User: The target is the ferrous iron transporter FeoA-like domain-containing protein from Bacillota.

Target sequence: MRALPLNFLNVGEKGIIDTIVGGKKAAKRLIELGLNKGTQVEIVRNEGGRMIVALRGSKIAIGRGVAQKIMVNTVA

Starting minibinder: MSNAEEFLKKLLKFAKKQGYSTKEVEVFFYDFIKELGSTPEKFFVFADKEDEEDFLMFMLELAEEWVKEQNQ

This is the structural model for those sequences.
């Protein structure tokens, strides 16, 4: 499998978090919200790389600067 | 919802600085949150201030388009 930046996924697609590169502050925040390695997310919205993703019980709006640093493996 | 409410406060302040109607932007924001689904918790994450301001400008542009669509 090859990891892709989160913002490459389209609405309705699912990804499994592989790594978060760069911005350590944002990475720590994302891990605290449950976006750690192995977590599955679904793309709810993608507008120019600005993302909204779903995971159990939460929707997380992610700026494009963060979204391009989240590497995921596709599920389908 | 603390994070979404904090974001809204920043958005309205930013809208005022950019010359947008804070009333229209606020109405848009609540409609936008409703479209995110039934879950009450919404979270906003940005890499830095520049990333956050990019998302704020995006929201203002969406609000402007949304207001125009309501008038059609």
């Amino acid at each position: 499998m090859r990891a892709l930046p989160l913002n490459f996924l389209n609405v309705g697609e699912k990804g499994i978090i592989d790594t978060i590169v760069g911005g350590k502050k944002a990475a720590k925040r994302l891990i605290e919200l449950g976006l750690n390695k192995g977590t599955q997310v679904e793309i709810v919205r993608n507008e120019g790389g600005r993302m909204i993703v779903a995971l159990r019980g939460s929707k997380i709006a992610i700026g494009r600067g963060v979204a391009q640093k989240i590497m995921v493996n596709t599920v389908a | 919802m603390s994070n979404a409410e904090e974001f809204l406060k920043k958005l309205l302040k930013f809208a005022k600085k950019q010359g947008y109607s804070t009333k229209e932007v606020e109405v848009f924001f609540y409609d936008f949150i409703k479209e995110l689904g039934s879950t009450p918790e919404k979270f906003f994450v940005f890499a830095d201030k520049e990333d956050e301001e990019d998302f704020l400008m995006f929201m203002l542009e969406l609000a402007e388009e949304w207001v125009k669509e309501q008038n059609q």

Expert: All structures and outcomes here are computed predictions, untested by experiment.

User: In the binder, N3 grazes target R29, while L36 rests on target I52 and makes a backbone hydrogen bond to K59. Does N3→E/L36→M hold the target more tightly?

Expert: Seemingly yes, by prediction, so this becomes the parent sequence. E3 forms a salt bridge with R29, and the flexible M36 keeps leucine's contacts while also packing against K59. Either substitution could explain the gain.

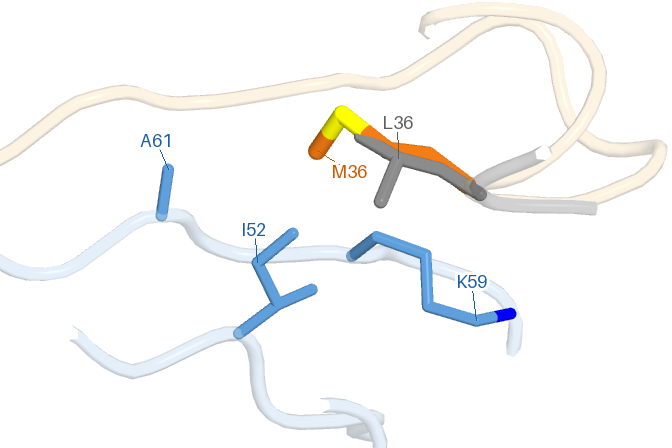
L36→M, with the old side chain gray, the new one orange, and target I52, K59 and A61 blue. The close-ups each come from a single predicted structure, whose polar contacts are dashed; some don't hold up in repeat predictions, and the text doesn't count them.

User: Binder V45 touches target R29, L30 and V66 and pairs its backbone with A61 and G63; binder F46 lies against G63. Is V45→I/F46→V better, worse or a tie?

Expert: Better, as modelled, and it becomes the parent sequence. The pose shifts: V46 takes over the backbone pairing and the packing on R29 and L30, leaving I45 just brushing A61. The binder strand apparently slides by one residue, which may seat it better.

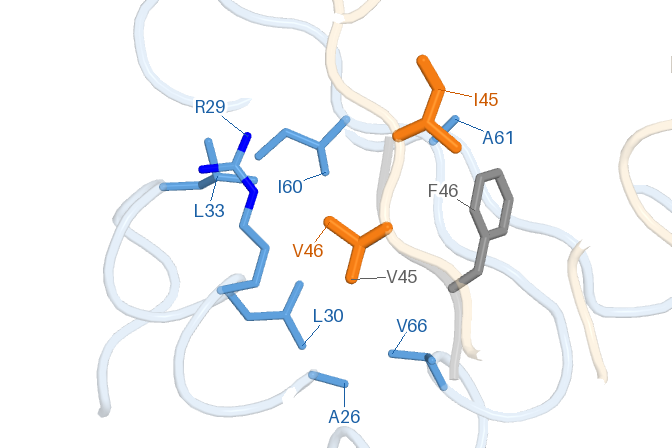
V45→I/F46→V near target R29, L30 and A61, with the old binder laid onto the new pose.

User: Binder I45 brushes target A61, and binder A47 skims target G63 and V66. Would I45→T/A47→Q strengthen the grip?

Expert: No, the predicted grip weakens. T45 gains a backbone hydrogen bond to target R29 and Q47 makes only glancing contact, while binder M36 and F43 lose packing on target V44 and I52, respectively. That loss may outweigh the new bond.

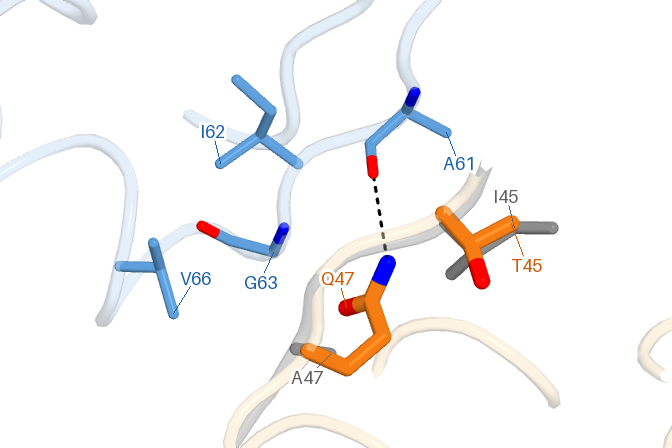
I45→T/A47→Q beside target A61, G63 and V66.

User: Binder D51 touches target G63 and hydrogen-bonds to the G65 backbone. Binder D54 salt-bridges target R50 and R64, and binder F58 leans on target E47 and R50. Does D51→H/D54→P/F58→A hold on more tightly?

Expert: Seemingly not; this candidate is predicted to be far worse, with no reliable pose. It removes acids facing a basic patch, and proline may also disrupt the helix.

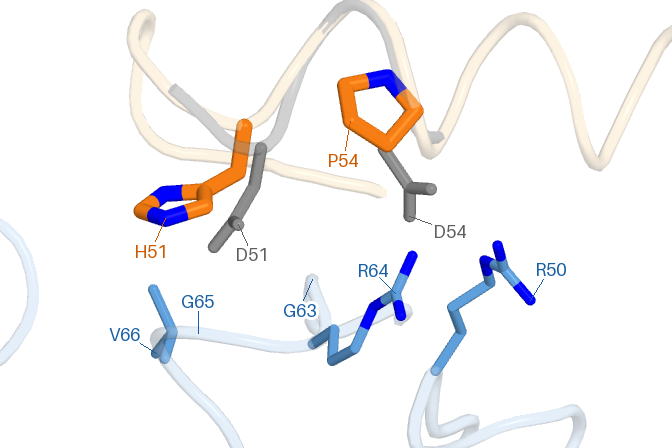
D51→H/D54→P laid onto the earlier pose, near target R50, R64 and G65.

User: Binder D48 touches target V66 and salt-bridges K69, while binder D51 bonds to target G65. How would you tag D48→E/D51→M: better, worse or tie?

Expert: Far worse, in the prediction. E48 preserves its contacts, but M51 trades the hydrogen bond for packing on target R64. A short carboxylate probably suits the backbone at the start of the target helix.

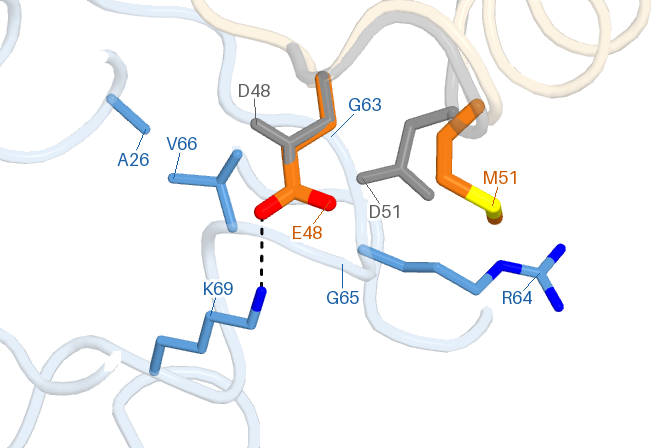
D48→E/D51→M beside target R64, G65, V66 and K69.

User: Binder F44 packs against target L33, S58 and I60 and pairs with the K59 and A61 backbone. Would F44→K/V46→D/D54→E, which also changes the paired valine and an arginine-bound acid, strengthen binding?

Expert: No, predicted binding is much weaker, and the pose is uncertain. Placing charges against the target's hydrophobic side chains is a likely cause.

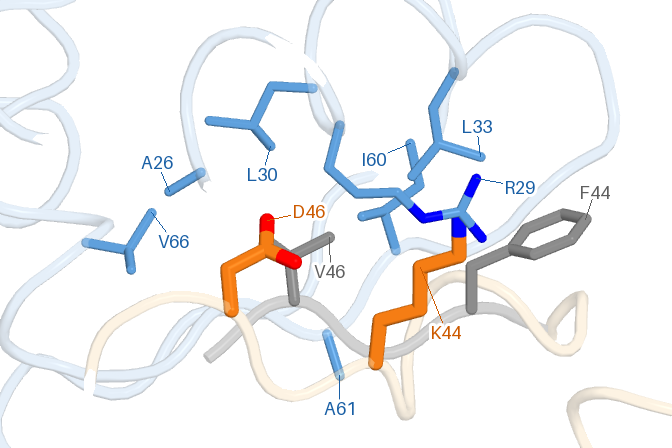
F44→K/V46→D laid onto the earlier pose, near target L30, L33 and I60.

User: Binder E3 and V46 both contact target R29, and binder L62 grazes target R45. Does E3→D/V46→F/L62→Q grip more tightly?

Expert: Seemingly not; the modelled grip stays similar, and the parent sequence stays. D3 has no stable contact, F46 rests on target G63, and Q62 still grazes R45. The pose shifts, bringing binder P40 onto target I60 and binder K42 onto target L33, which may offset the losses.

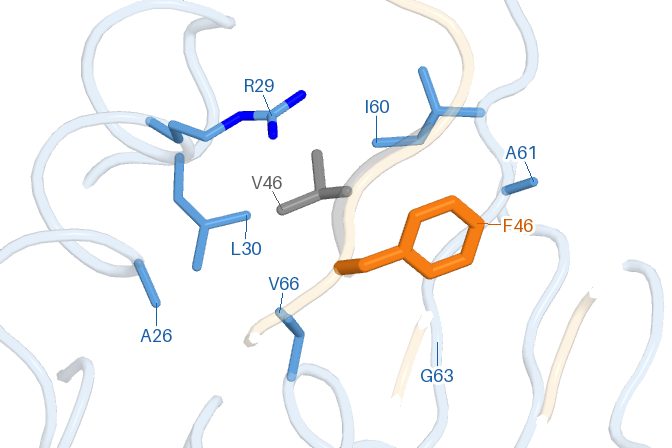
V46→F near target R29, L30, A61 and G63.

User: Binder D51 meets target G65, while binder D54 and F58 both meet target R50. Is D51→E/D54→K/F58→S better, worse or a tie?

Expert: Much worse, as computed, with no dependable placement. Lysine may be repelled by the target arginines, though its effect cannot be separated from the others.

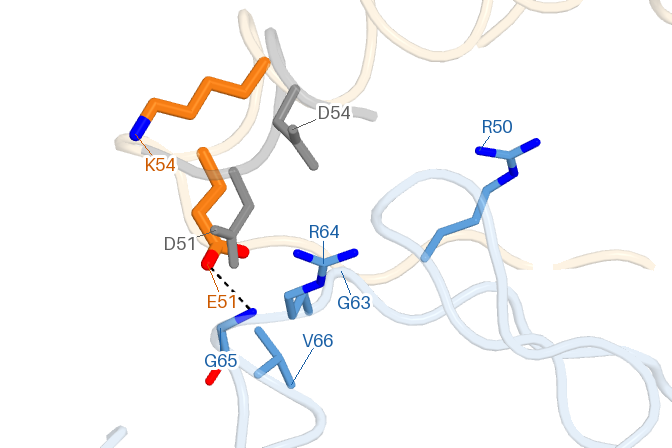
D51→E/D54→K near target R50, R64 and G65.

User: Binder F32 lies on target R45 and I52, and binder D51 on target G63 and G65. Would F32→L/D51→E strengthen the hold?

Expert: No, the expected hold is far weaker, and no clear pose emerges. Both substitutions look conservative, but leucine may cover too little surface, and glutamate may overreach the backbone bond.

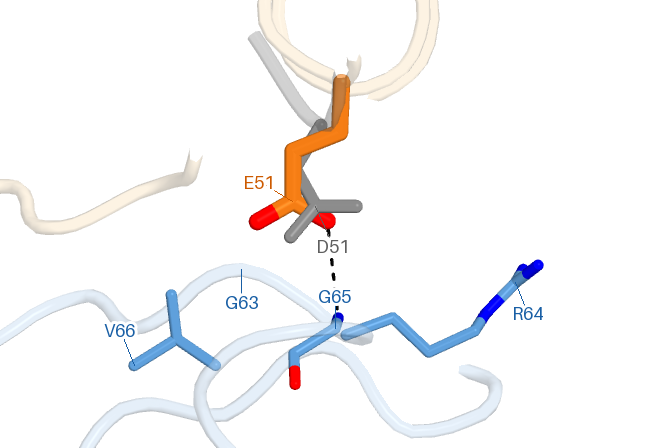
D51→E beside target G63, R64 and G65.

User: Does F32→L/F58→K, replacing the binder rings on target I52 and R50, hold on more tightly?

Expert: Seemingly not; the prediction is far worse and gives no trustworthy pose. Lost aromatic packing and a positive charge near R50 could each contribute.

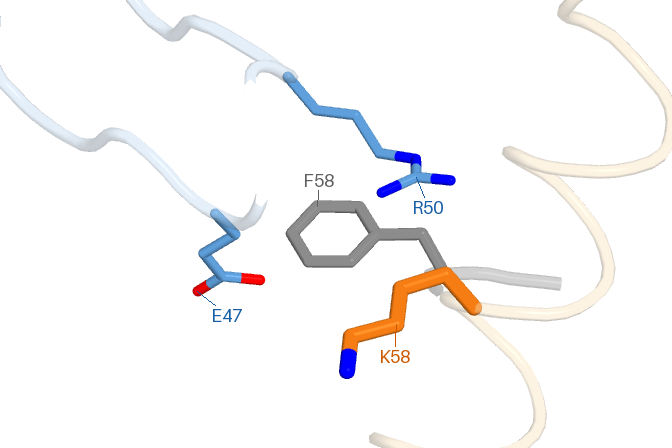
F58→K beside target E47 and R50.

User: Binder E3 pairs with target R29, and binder D54 with target R50 and R64. Better, worse or tie for E3→Q/D54→S?

Expert: Worse by a wide predicted margin, with the pose unresolved. Neutralizing both acids plausibly reduces attraction to this arginine-rich surface.

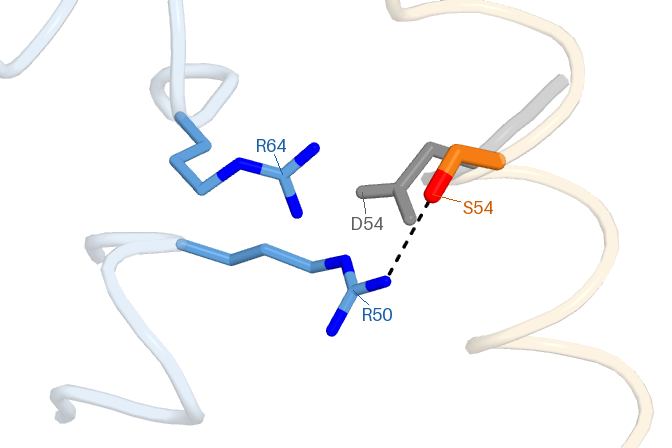
D54→S beside target R50 and R64.

User: Binder K42 pairs its backbone with target K59, and binder E3 salt-bridges target R29. Would E3→W/K42→D strengthen the grip?

Expert: No, the computed grip weakens. W3 lies against target R29 and L33, and D42 keeps the backbone bond. The added packing may not repay the lost salt bridge.

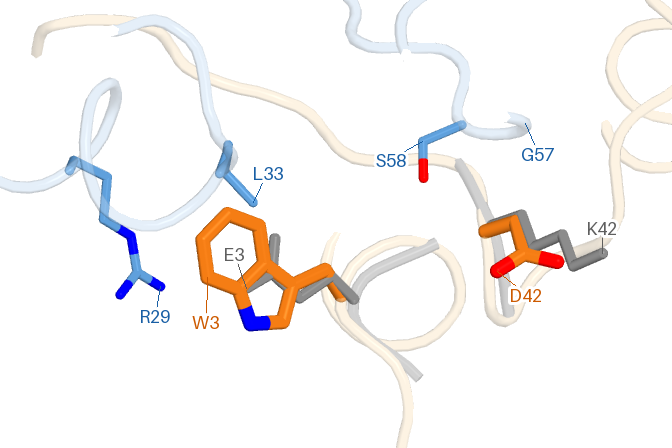
E3→W/K42→D near target R29, L33, G57 and S58.

User: Binder F43 covers target I52, K59 and A61, binder F44 covers target L33, S58 and I60, and binder I45 brushes A61. Does F43→E/F44→M/I45→L bind more tightly?

Expert: Seemingly not; its predicted grip loosens sharply. E43 salt-bridges target R29, M44 retains only backbone pairing with A61, and L45 makes slight contact. Losing the rings' hydrophobic packing is the likely cost.

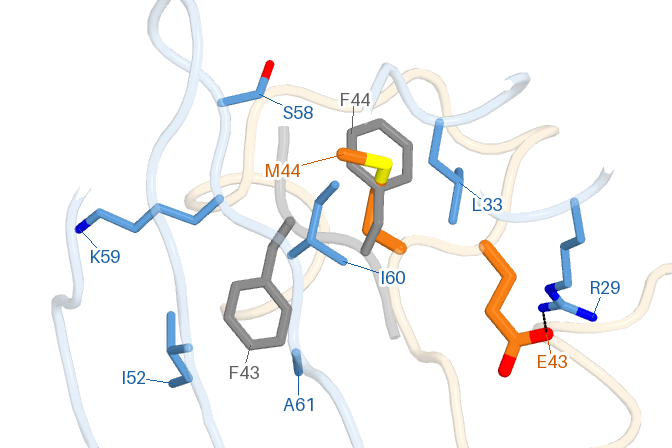
F43→E/F44→M near target R29, L33, I52 and I60.

User: Binder E3 engages target R29, and binder F44 sits along the target strand. Which tag fits E3→F/F44→L: better, worse or tie?

Expert: Far worse, as modelled. F3 only skims R29, while L44 keeps target L33 but loses the strand contacts. Hydrophobicity alone seems insufficient, although the missing salt bridge may also matter.

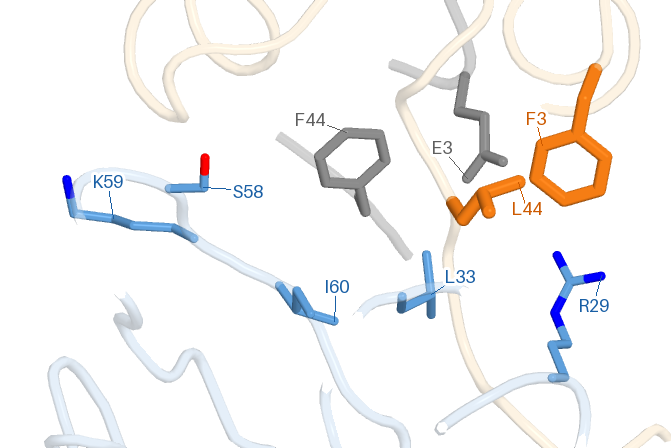
E3→F/F44→L near target R29, L33 and I60.

User: Binder V46 rests on target R29 and L30, and binder D51 bonds to target G65. Would V46→L/D51→H strengthen binding?

Expert: No, predicted binding falls steeply. In a shifted pose, L46 reaches target L30, L33, I60 and I62 but loses backbone pairing with A61, and H51 merely grazes target R64 and G65. Extra packing apparently cannot replace those hydrogen bonds.

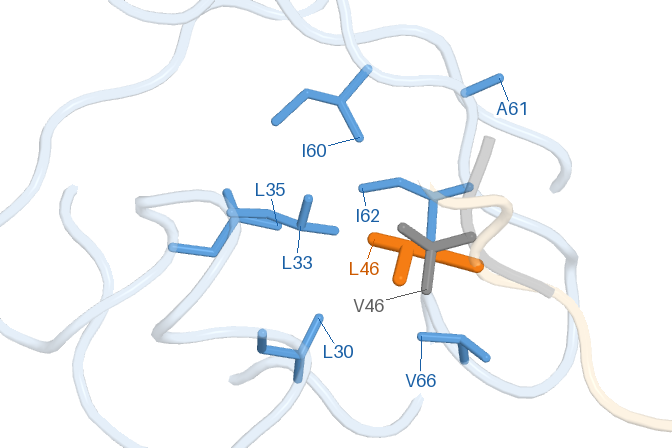
V46→L among target L30, L33, I60 and I62.

User: Binder F44 contacts target L33 and I60, while binder I45 hardly reaches target A61. Does F44→E/I45→V hold more tightly?

Expert: Seemingly not; the modelled hold is far looser. E44 keeps the backbone pairing and still touches L33 and I60, and V45 gains a backbone bond to target R29. Burying a carboxylate against hydrophobic residues is probably costly.

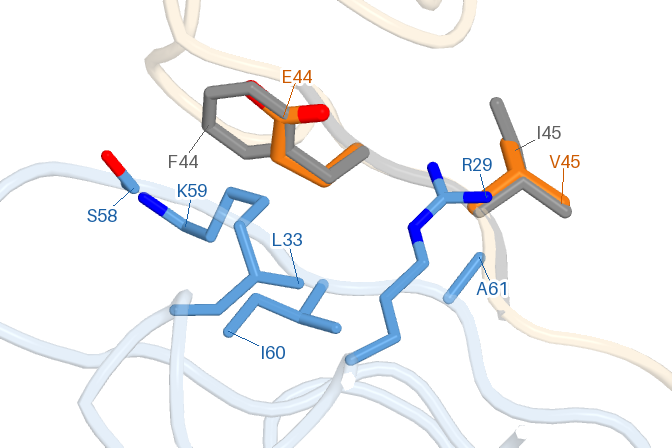
F44→E/I45→V near target R29, L33, I60 and A61.

User: F44→K/D54→E changes that same binder ring and the acid facing target R50 and R64. Better, worse or tie?

Expert: Much worse, by prediction, with no settled pose. The charge at binder position 54 is preserved, so lysine in a hydrophobic site is the likelier cause, though glutamate's length may contribute.

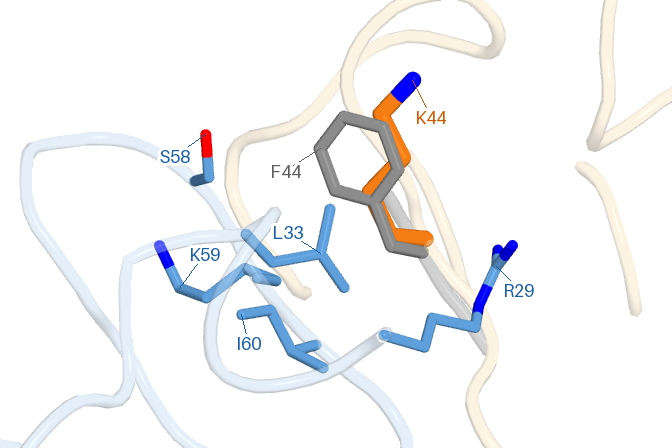
F44→K near target L33, K59 and I60.

User: Binder S38 touches target K59, binder F58 lies on target E47 and R50, and binder M59 has no stable contact. Would S38→V/F58→S/M59→W strengthen the grip?

Expert: Yes, predicted binding strengthens greatly, and this becomes the parent sequence. V38 still touches K59, S58 hydrogen-bonds to the target G48 backbone and makes a backbone bond to R50, and binder W59 and L62 pack against R50. Binder D54 loses its salt bridges. Serine may make room for tryptophan to cover the arginine, but no substitution can be credited alone.

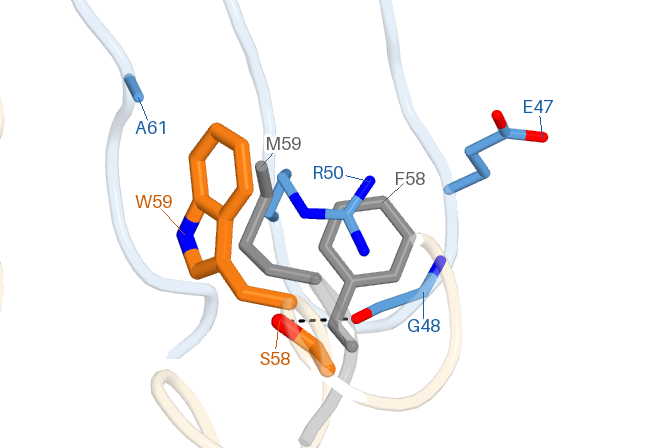
F58→S/M59→W beside target E47, G48 and R50.

User: Binder F44 and V46 pair with the target strand and touch target L33 and L30, respectively; binder E50 has no lasting contact. Does F44→H/V46→A/E50→A hold on more tightly?

Expert: Seemingly not; the computed result is far worse, without a credible pose. A more polar ring and a smaller side chain probably leave the target's hydrophobic patch poorly covered.

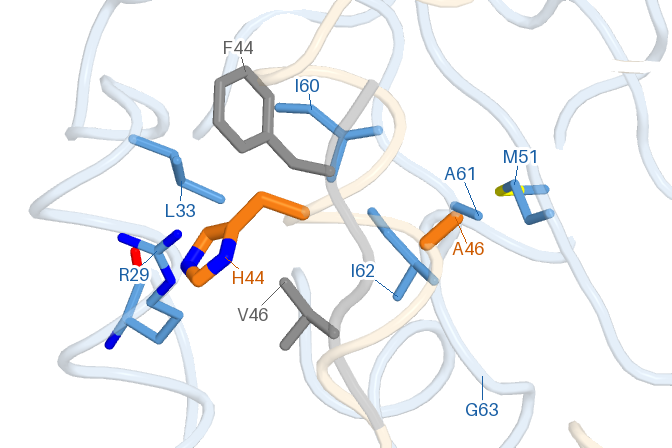
F44→H/V46→A laid onto the earlier pose, near target L33, I60 and A61.

User: Which candidate is best overall, and what does this target want?

Expert: The best carries N3→E/L36→M/S38→V/V45→I/F46→V/F58→S/M59→W. It is predicted to bind far better than the start, with a confidently modelled interface.

Its sequence: MSEAEEFLKKLLKFAKKQGYSTKEVEVFFYDFIKEMGVTPEKFFIVADKEDEEDFLMSWLELAEEWVKEQNQ

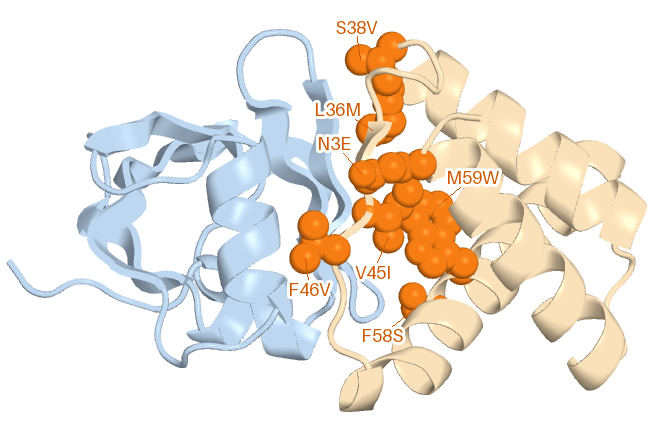
The final complex, with the target pale blue, the binder pale orange, and side chains that differ from the start as orange spheres.

The predictions favor a binder strand whose K42, F44 and V46 pair with the backbone of target K59, A61 and G63. They favor phenylalanine at binder positions 43 and 44 and valine at 46, although phenylalanine there ties in one shifted candidate. Binder F32 and M36 add hydrophobic cover over target R45 and I52.

Around this core, they favor acids: binder E3 by target R29, binder D48 by target K69, and the short binder D51 at the target G65 backbone. Target R50 is best served by binder S58 and W59 together, with F55 and L62 alongside. Every candidate replacing binder D54 fares badly, but each carries other substitutions, and the best design does without its salt bridges.

The predictions disfavor charged or polar residues in the strand's hydrophobic sites, longer side chains at binder position 51, and lysine or proline in the helix facing target R50. Because all substitutions come in groups, these single-position preferences remain inferences.